Minibinder design against a Chloroflexota shikimate kinase

A phenylalanine on one of the kinase's helices was the landmark of this site, lying near a glycine-rich loop and several arginines. The target, shikimate kinase from Chloroflexota, phosphorylates shikimate on the route to aromatic amino acids. Every structure and binding verdict here came from computation, with no experimental measurement behind it.

Target sequence: MMTERNIILTGFMGTGKSTIGQLVADRLGREFVDMDTLIEQREGRSIPQIFAESGEPYFRRLEASLCRELSAPRGLVIATGGGALVPEANLRAMEAGGLVICLDCQPAELWRRIGQSDNRPMLAEQDEGRFARLSNLLKQRGPAYARIPHHLDVTHLTPAQAAEQICVMVQKQEMG

Starting binder: MSEEFKKEMRKYVKFLSDYYGVDYEDLMEEYKKNLKKIAKNGKEPTKKEVIELKMAVFQKVLDDEDKLSQ

Predicted structure:
Amino acid sequence: MMTERNIILTGFMGTGKSTIGQLVADRLGREFVDMDTLIEQREGRSIPQIFAESGEPYFRRLEASLCRELSAPRGLVIATGGGALVPEANLRAMEAGGLVICLDCQPAELWRRIGQSDNRPMLAEQDEGRFARLSNLLKQRGPAYARIPHHLDVTHLTPAQAAEQICVMVQKQEMG
Amino acid sequence: MSEEFKKEMRKYVKFLSDYYGVDYEDLMEEYKKNLKKIAKNGKEPTKKEVIELKMAVFQKVLDDEDKLSQ
């Protein structure tokens, strides 16, 4: 009760988990942790190297182990890796340590964000297929994200605005 | 190029696509581009070359992961 709960940000690629998480941490005077970065630091290898050398099951064990470690309240702001909270056990561990907030973003806006960072020109025919596949990936992720009771739609928010709203959500949970 | 190698690479790309939410066909394109650099003489990639290939494909994921739209 007296130890501050963690604030855990999860969500699909392009929602801004790490940037928003750092801003939340700065506003609250808390430590920020990016799970993928911490895995790399502890392994002494980049995530691509971990996958290439040790494979997916090994990476999933590191991910699950880290979720269990972070199940204790430590007052951290945590940005999760992409699919880190899809396994229900990982989600429940993180919930034991704090408030899990899923960042949502509408498919069209995610498409715009991902396309803008791609240096390749968009072709209309290829774009239709890519958008449909992105929409399907989001739909497939839906059941896992539905397990999370707290969501913030970041479609029309800057990172600073999202961070402010998260701080309000945290204050409400602490008051109530 | 062995069927076992191709199957392993498709599984790897599929996992990256599902886990990180990156378009499967975009990752497959990146894989094929980088494979052409290795397979110039038709030889099966060495263990080191496979690691380098997987790292190159994952770089596309990292590039997309760093996106924050403003």

The binder was a 70-residue, three-helix protein. Its Y12, F15, L16, Y20 and F58 gathered around that phenylalanine, target F51. All mutations were in the binder, and each variant was built from and compared with the current lead, initially the starting design.

Variant 1. Owing to F15Y+K60E, the complex was predicted to weaken sharply. F15, in helix 1, had packed against target F51, E56 and R60, while K60, in helix 3, had no steady partner. The variant found no reliable binding position. An added hydroxyl may have fitted poorly at position 15, but the two mutations could not be judged separately.

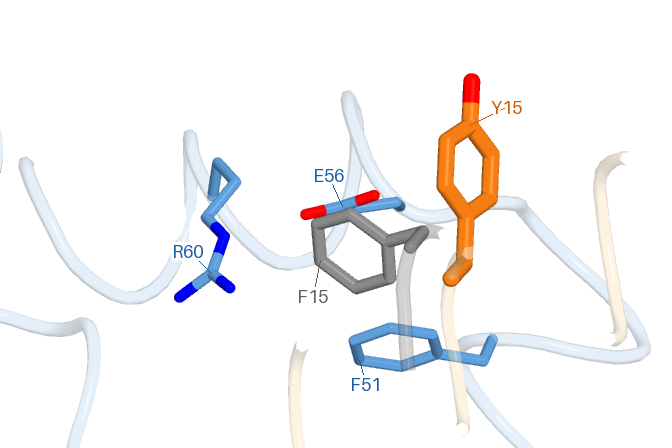
F15Y is shown with target F51, E56 and R60, with the old side chain gray, the new one orange and target residues blue. The close-ups each come from a single predicted structure, whose polar contacts are dashed; a bond that most other predictions lack is treated as absent in the text.

Variant 2. The modelled grip of the E29K+E65F variant loosened greatly. E29, in helix 2, had made no lasting contact, and E65, in helix 3, had rested on target M13. Phenylalanine might seem a natural partner for methionine, yet no convincing complex emerged. The ring's bulk or the charge reversal at 29 could have been responsible.

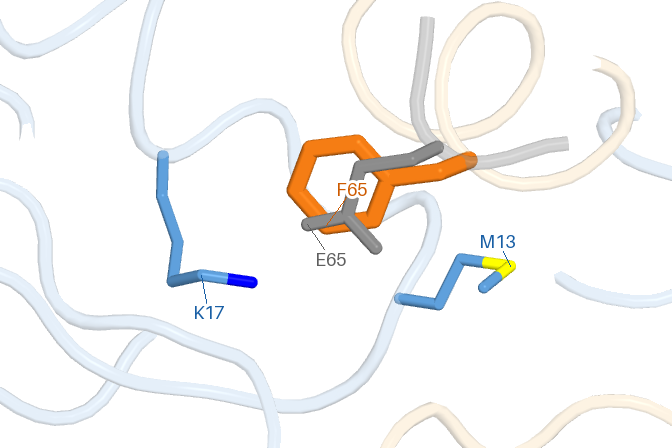
E65F is shown near target M13 and K17, with the variant laid onto the earlier design's pose.

Variant 3. The Y20F+E25D mutant was expected to bind far less avidly than the current lead. Y20, in helix 1, had lain against target F51 and G82, and E25, in helix 2, against target R133. Removing a hydroxyl from one and a methylene from the other left the binder without a dependable placement, though which loss mattered was unresolved.

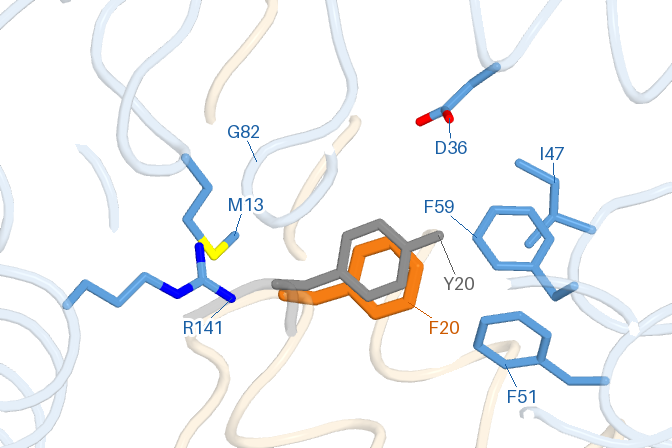
Y20F is shown with nearby target residues, including M13, F51, F59 and G82.

Variant 4. When K60I was applied, predicted binding went up. Neither side chain held a steady target contact, so direct packing did not explain the gain. Elsewhere, binder Y19 picked up target R60 and binder K67 approached the like-charged target R120, while binder Y12 and V22 drew back from target F51 and M13, respectively. Shedding a positive charge near an arginine-rich surface may have helped. K60I was carried forward.

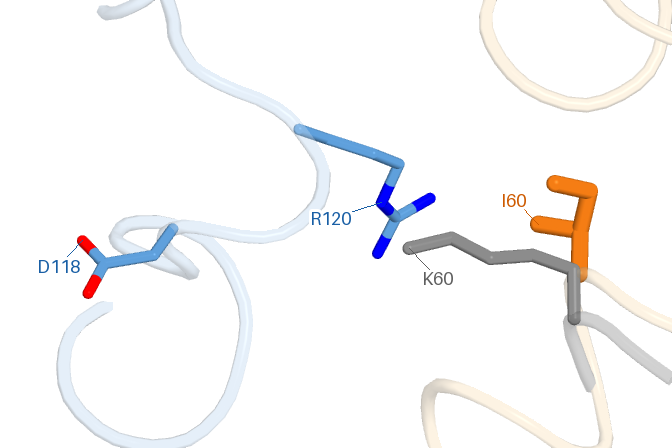
K60I is shown with target D118 and R120.

Variant 5. Owing to K54R, the computed complex weakened drastically. K54, in helix 3, had packed on target A52, and with arginine there the binder had no trustworthy placement. Since the charge was unchanged, the broader guanidinium group may have been hard to accommodate.

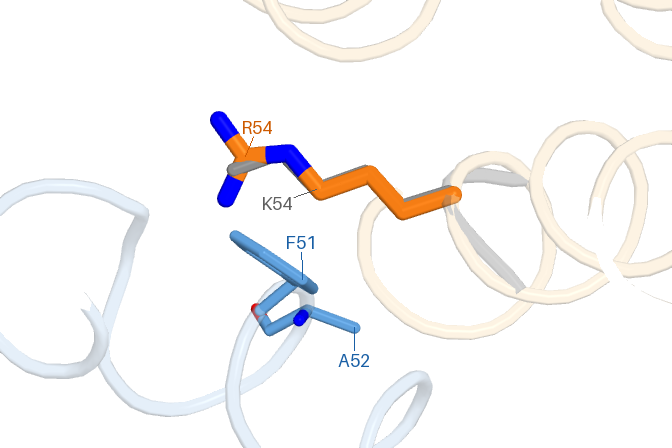
K54R is shown near target F51 and A52, with the variant laid onto the earlier design's pose.

Variant 6. The predicted grip of the D64V variant tightened. In the current lead, D64 in helix 3 had formed a salt bridge with target R120; valine instead packed against target M13 and I114. Covering these nonpolar side chains was apparently worth more than an ion pair, which must compete with water. D64V joined K60I in the current lead.

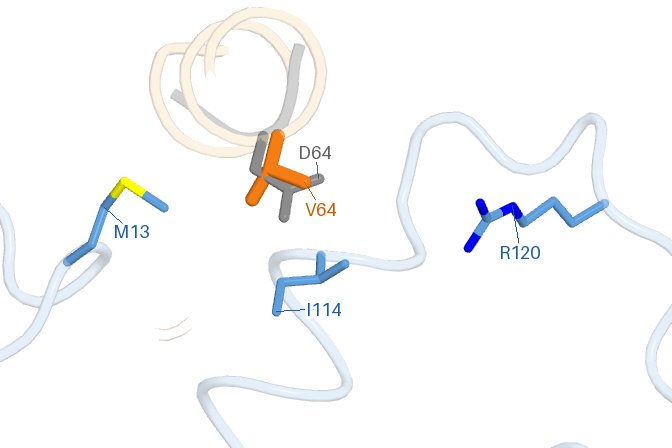
D64V is shown with target M13, I114 and R120.

Variant 7. The Y12H mutant was expected to bind less avidly than the current lead. Y12, in helix 1, had only grazed target F51. Histidine packed on target F51 and E56 and hydrogen-bonded to E56, while binder M55 gained target A52. These added contacts did not explain the decline, and the mutation was dropped.

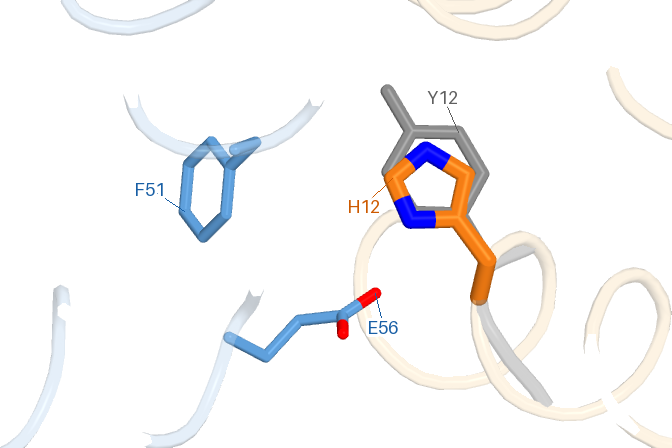
Y12H is shown with target F51 and E56.

Variant 8. With Y19T, predicted binding fell steeply. Y19, in helix 1, had packed against target F59, R60, E63 and G83, hydrogen-bonded to E63 and made a backbone hydrogen bond with target R141. The threonine variant had no credible docked arrangement. Threonine kept a hydroxyl but presumably lacked both the reach to E63 and the ring that filled this pocket.

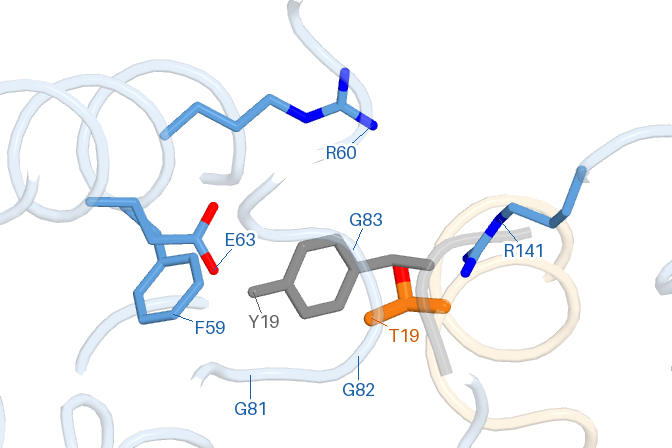
Y19T is shown among target F59, R60, E63, G81 to G83 and R141.

Variant 9. Owing to D18E+K67A, the modelled complex strengthened. In helix 1, E18 kept the backbone hydrogen bond that D18 had made with target R141. In helix 3, K67 had packed on target I114, whereas A67 sat against target S117. Binder D26, V61 and D63 gained packing on target M122, M13 and R120, respectively. Removing another lysine may have let the binder settle closer, but neither mutation was tested alone. Both were carried forward.

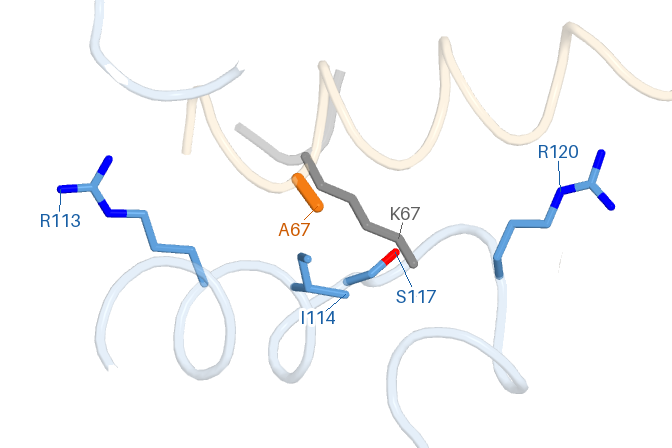
K67A is shown with target R113, I114, S117 and R120.

Variant 10. The computed grip of the E30D+E65I variant loosened considerably. D30, in helix 2, preserved the salt bridge from E30 to target R120, and I65 still packed on target M13. Binder D23 and D26 gained packing on target R130, while binder V61 lost M13. Branched isoleucine may have disturbed the fit around M13, but these modest shifts did not clearly account for so large a decline.

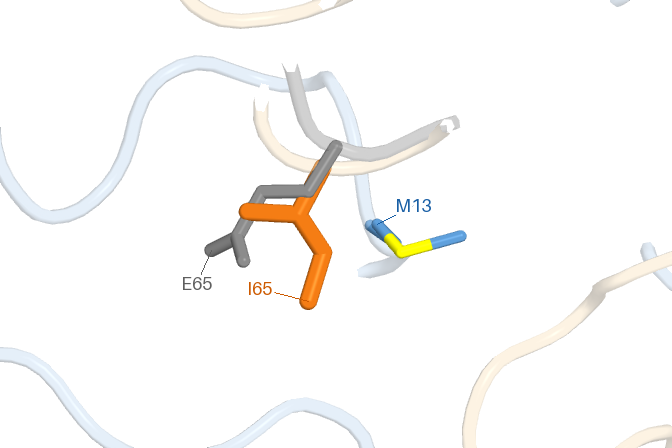
E65I is shown with target M13.

Variant 11. The K6E mutant was expected to bind about as well as the current lead. Neither residue at this helix 1 position engaged the target steadily, which probably explained why reversing the charge mattered so little. It was not retained.

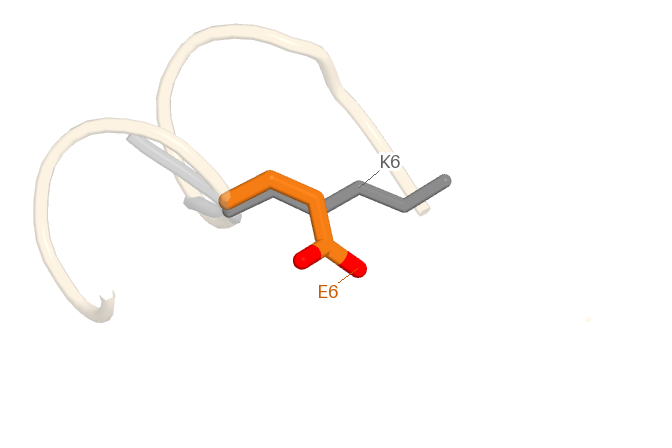
K6E is shown with no target residue close enough to be drawn.

Variant 12. When E30V was applied, predicted binding stayed essentially flat. The salt bridge from E30 to target R120 disappeared, and valine merely brushed target M122. That bridge therefore seemed dispensable, casting suspicion on E65I in variant 10 without isolating it. The current lead kept E30.

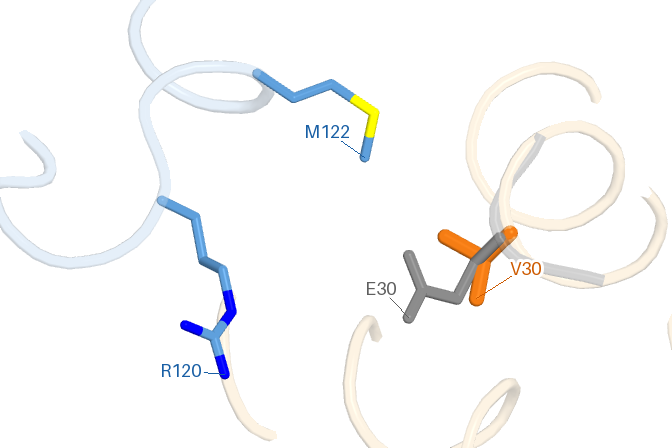
E30V is shown with target R120 and M122.

Variant 13. Owing to Y12H, now made in a lead that included D18E+K67A, the predicted complex weakened severely. Tyrosine had again only skimmed target F51. Histidine hydrogen-bonded to target E56 but did not pack on F51, and binder E25 lost target R133. In neither background did the new hydrogen bond pay off, so tyrosine may have served the binder's own helix packing.

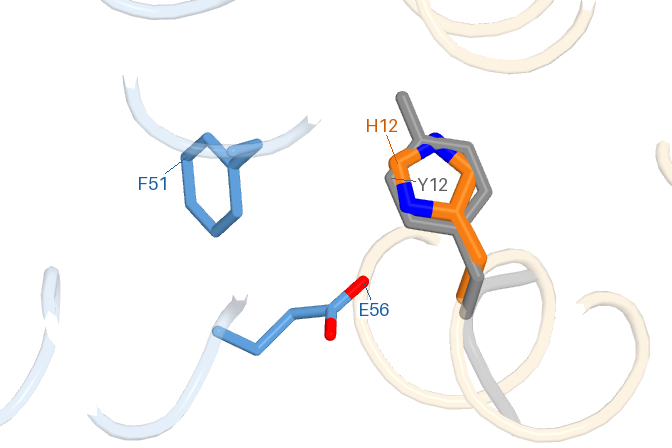
Y12H is shown near target F51 and E56, with the old binder laid onto the new pose.

Variant 14. The modelled grip of the F58I variant slackened dramatically. F58, in helix 3, had packed against target I47, P48 and F51, and its replacement left no well-defined complex. Hydrophobicity alone seemed insufficient, as a smaller, branched side chain probably could not cover this patch like a flat ring.

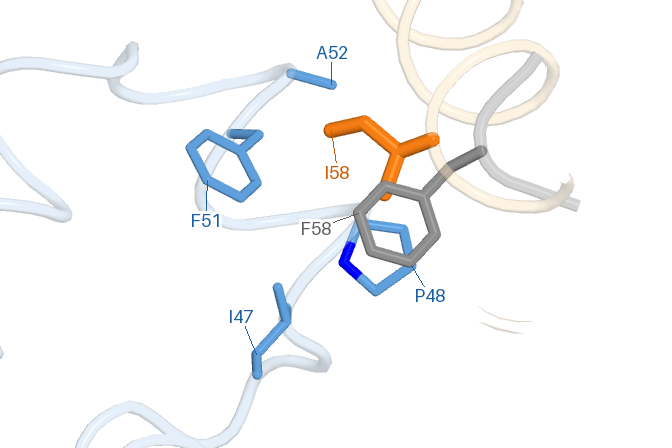
F58I is shown with target I47, P48, F51 and A52.

Variant 15. The M28E mutant was expected to bind much as the current lead did. Position 28, in helix 2, had no steady target partner before or after. Binder E25 gained a salt bridge with target R133, to no evident benefit, and the mutation was left out.

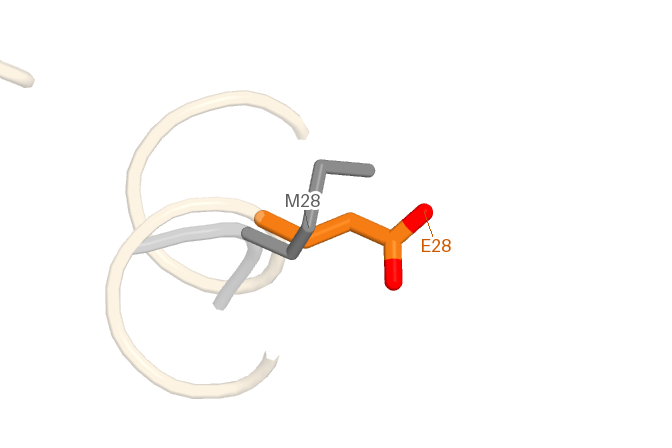
M28E is shown with no target residue near enough to be drawn.

Variant 16. With D23A, predicted binding went down. D23, in the loop after helix 1, had both packed on and formed a salt bridge with target R133; alanine kept only the packing. Binder D26 took up a bridge to R133 but lost target M122, an exchange that apparently did not compensate.

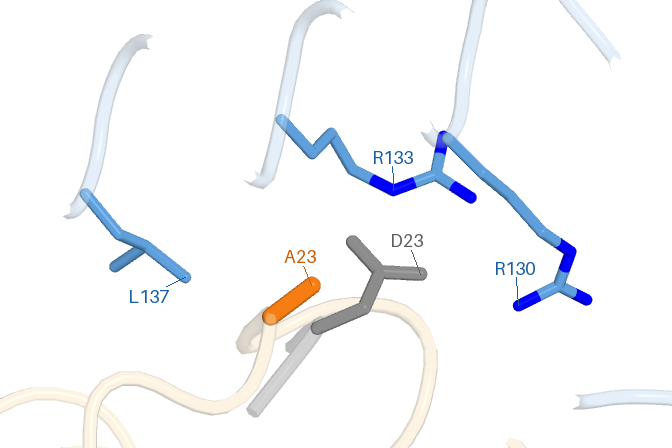
D23A is shown with target R130, R133 and L137.

The best design was variant 9, carrying D18E+K60I+D64V+K67A. It was predicted to bind far better than the starting design, with a confidently modelled interface in which I60 now packed on target R120 and M122.

Final binder: MSEEFKKEMRKYVKFLSEYYGVDYEDLMEEYKKNLKKIAKNGKEPTKKEVIELKMAVFQIVLDVEDALSQ

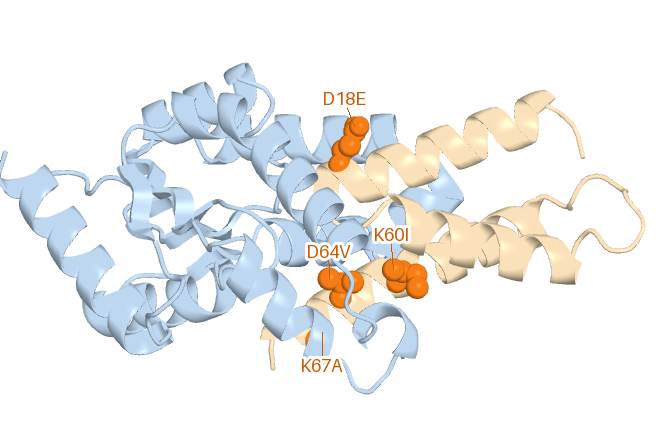
The whole final complex is shown with the target pale blue, the binder pale orange and side chains that differ from the start as orange spheres.

The predictions favored an aromatic core: tyrosine at binder 19, reaching target F59, R60 and E63, and phenylalanine at 58 over target I47, P48 and F51. F15 and Y20 also packed on F51, though each was mutated only as part of a pair. Near the end of helix 3, the predictions favored nonpolar I60 and V64, with binder V61, V64 and L68 gathered on target M13; A67 and E18 were supported only together. An acid at binder 23, facing target R133, appeared valuable, whereas positions 6, 28 and 30 tolerated the mutations tried. The changes to avoid were replacing the rings at 19 or 58 with smaller side chains, histidine at 12, arginine at 54 and, less certainly, large hydrophobic residues at 65.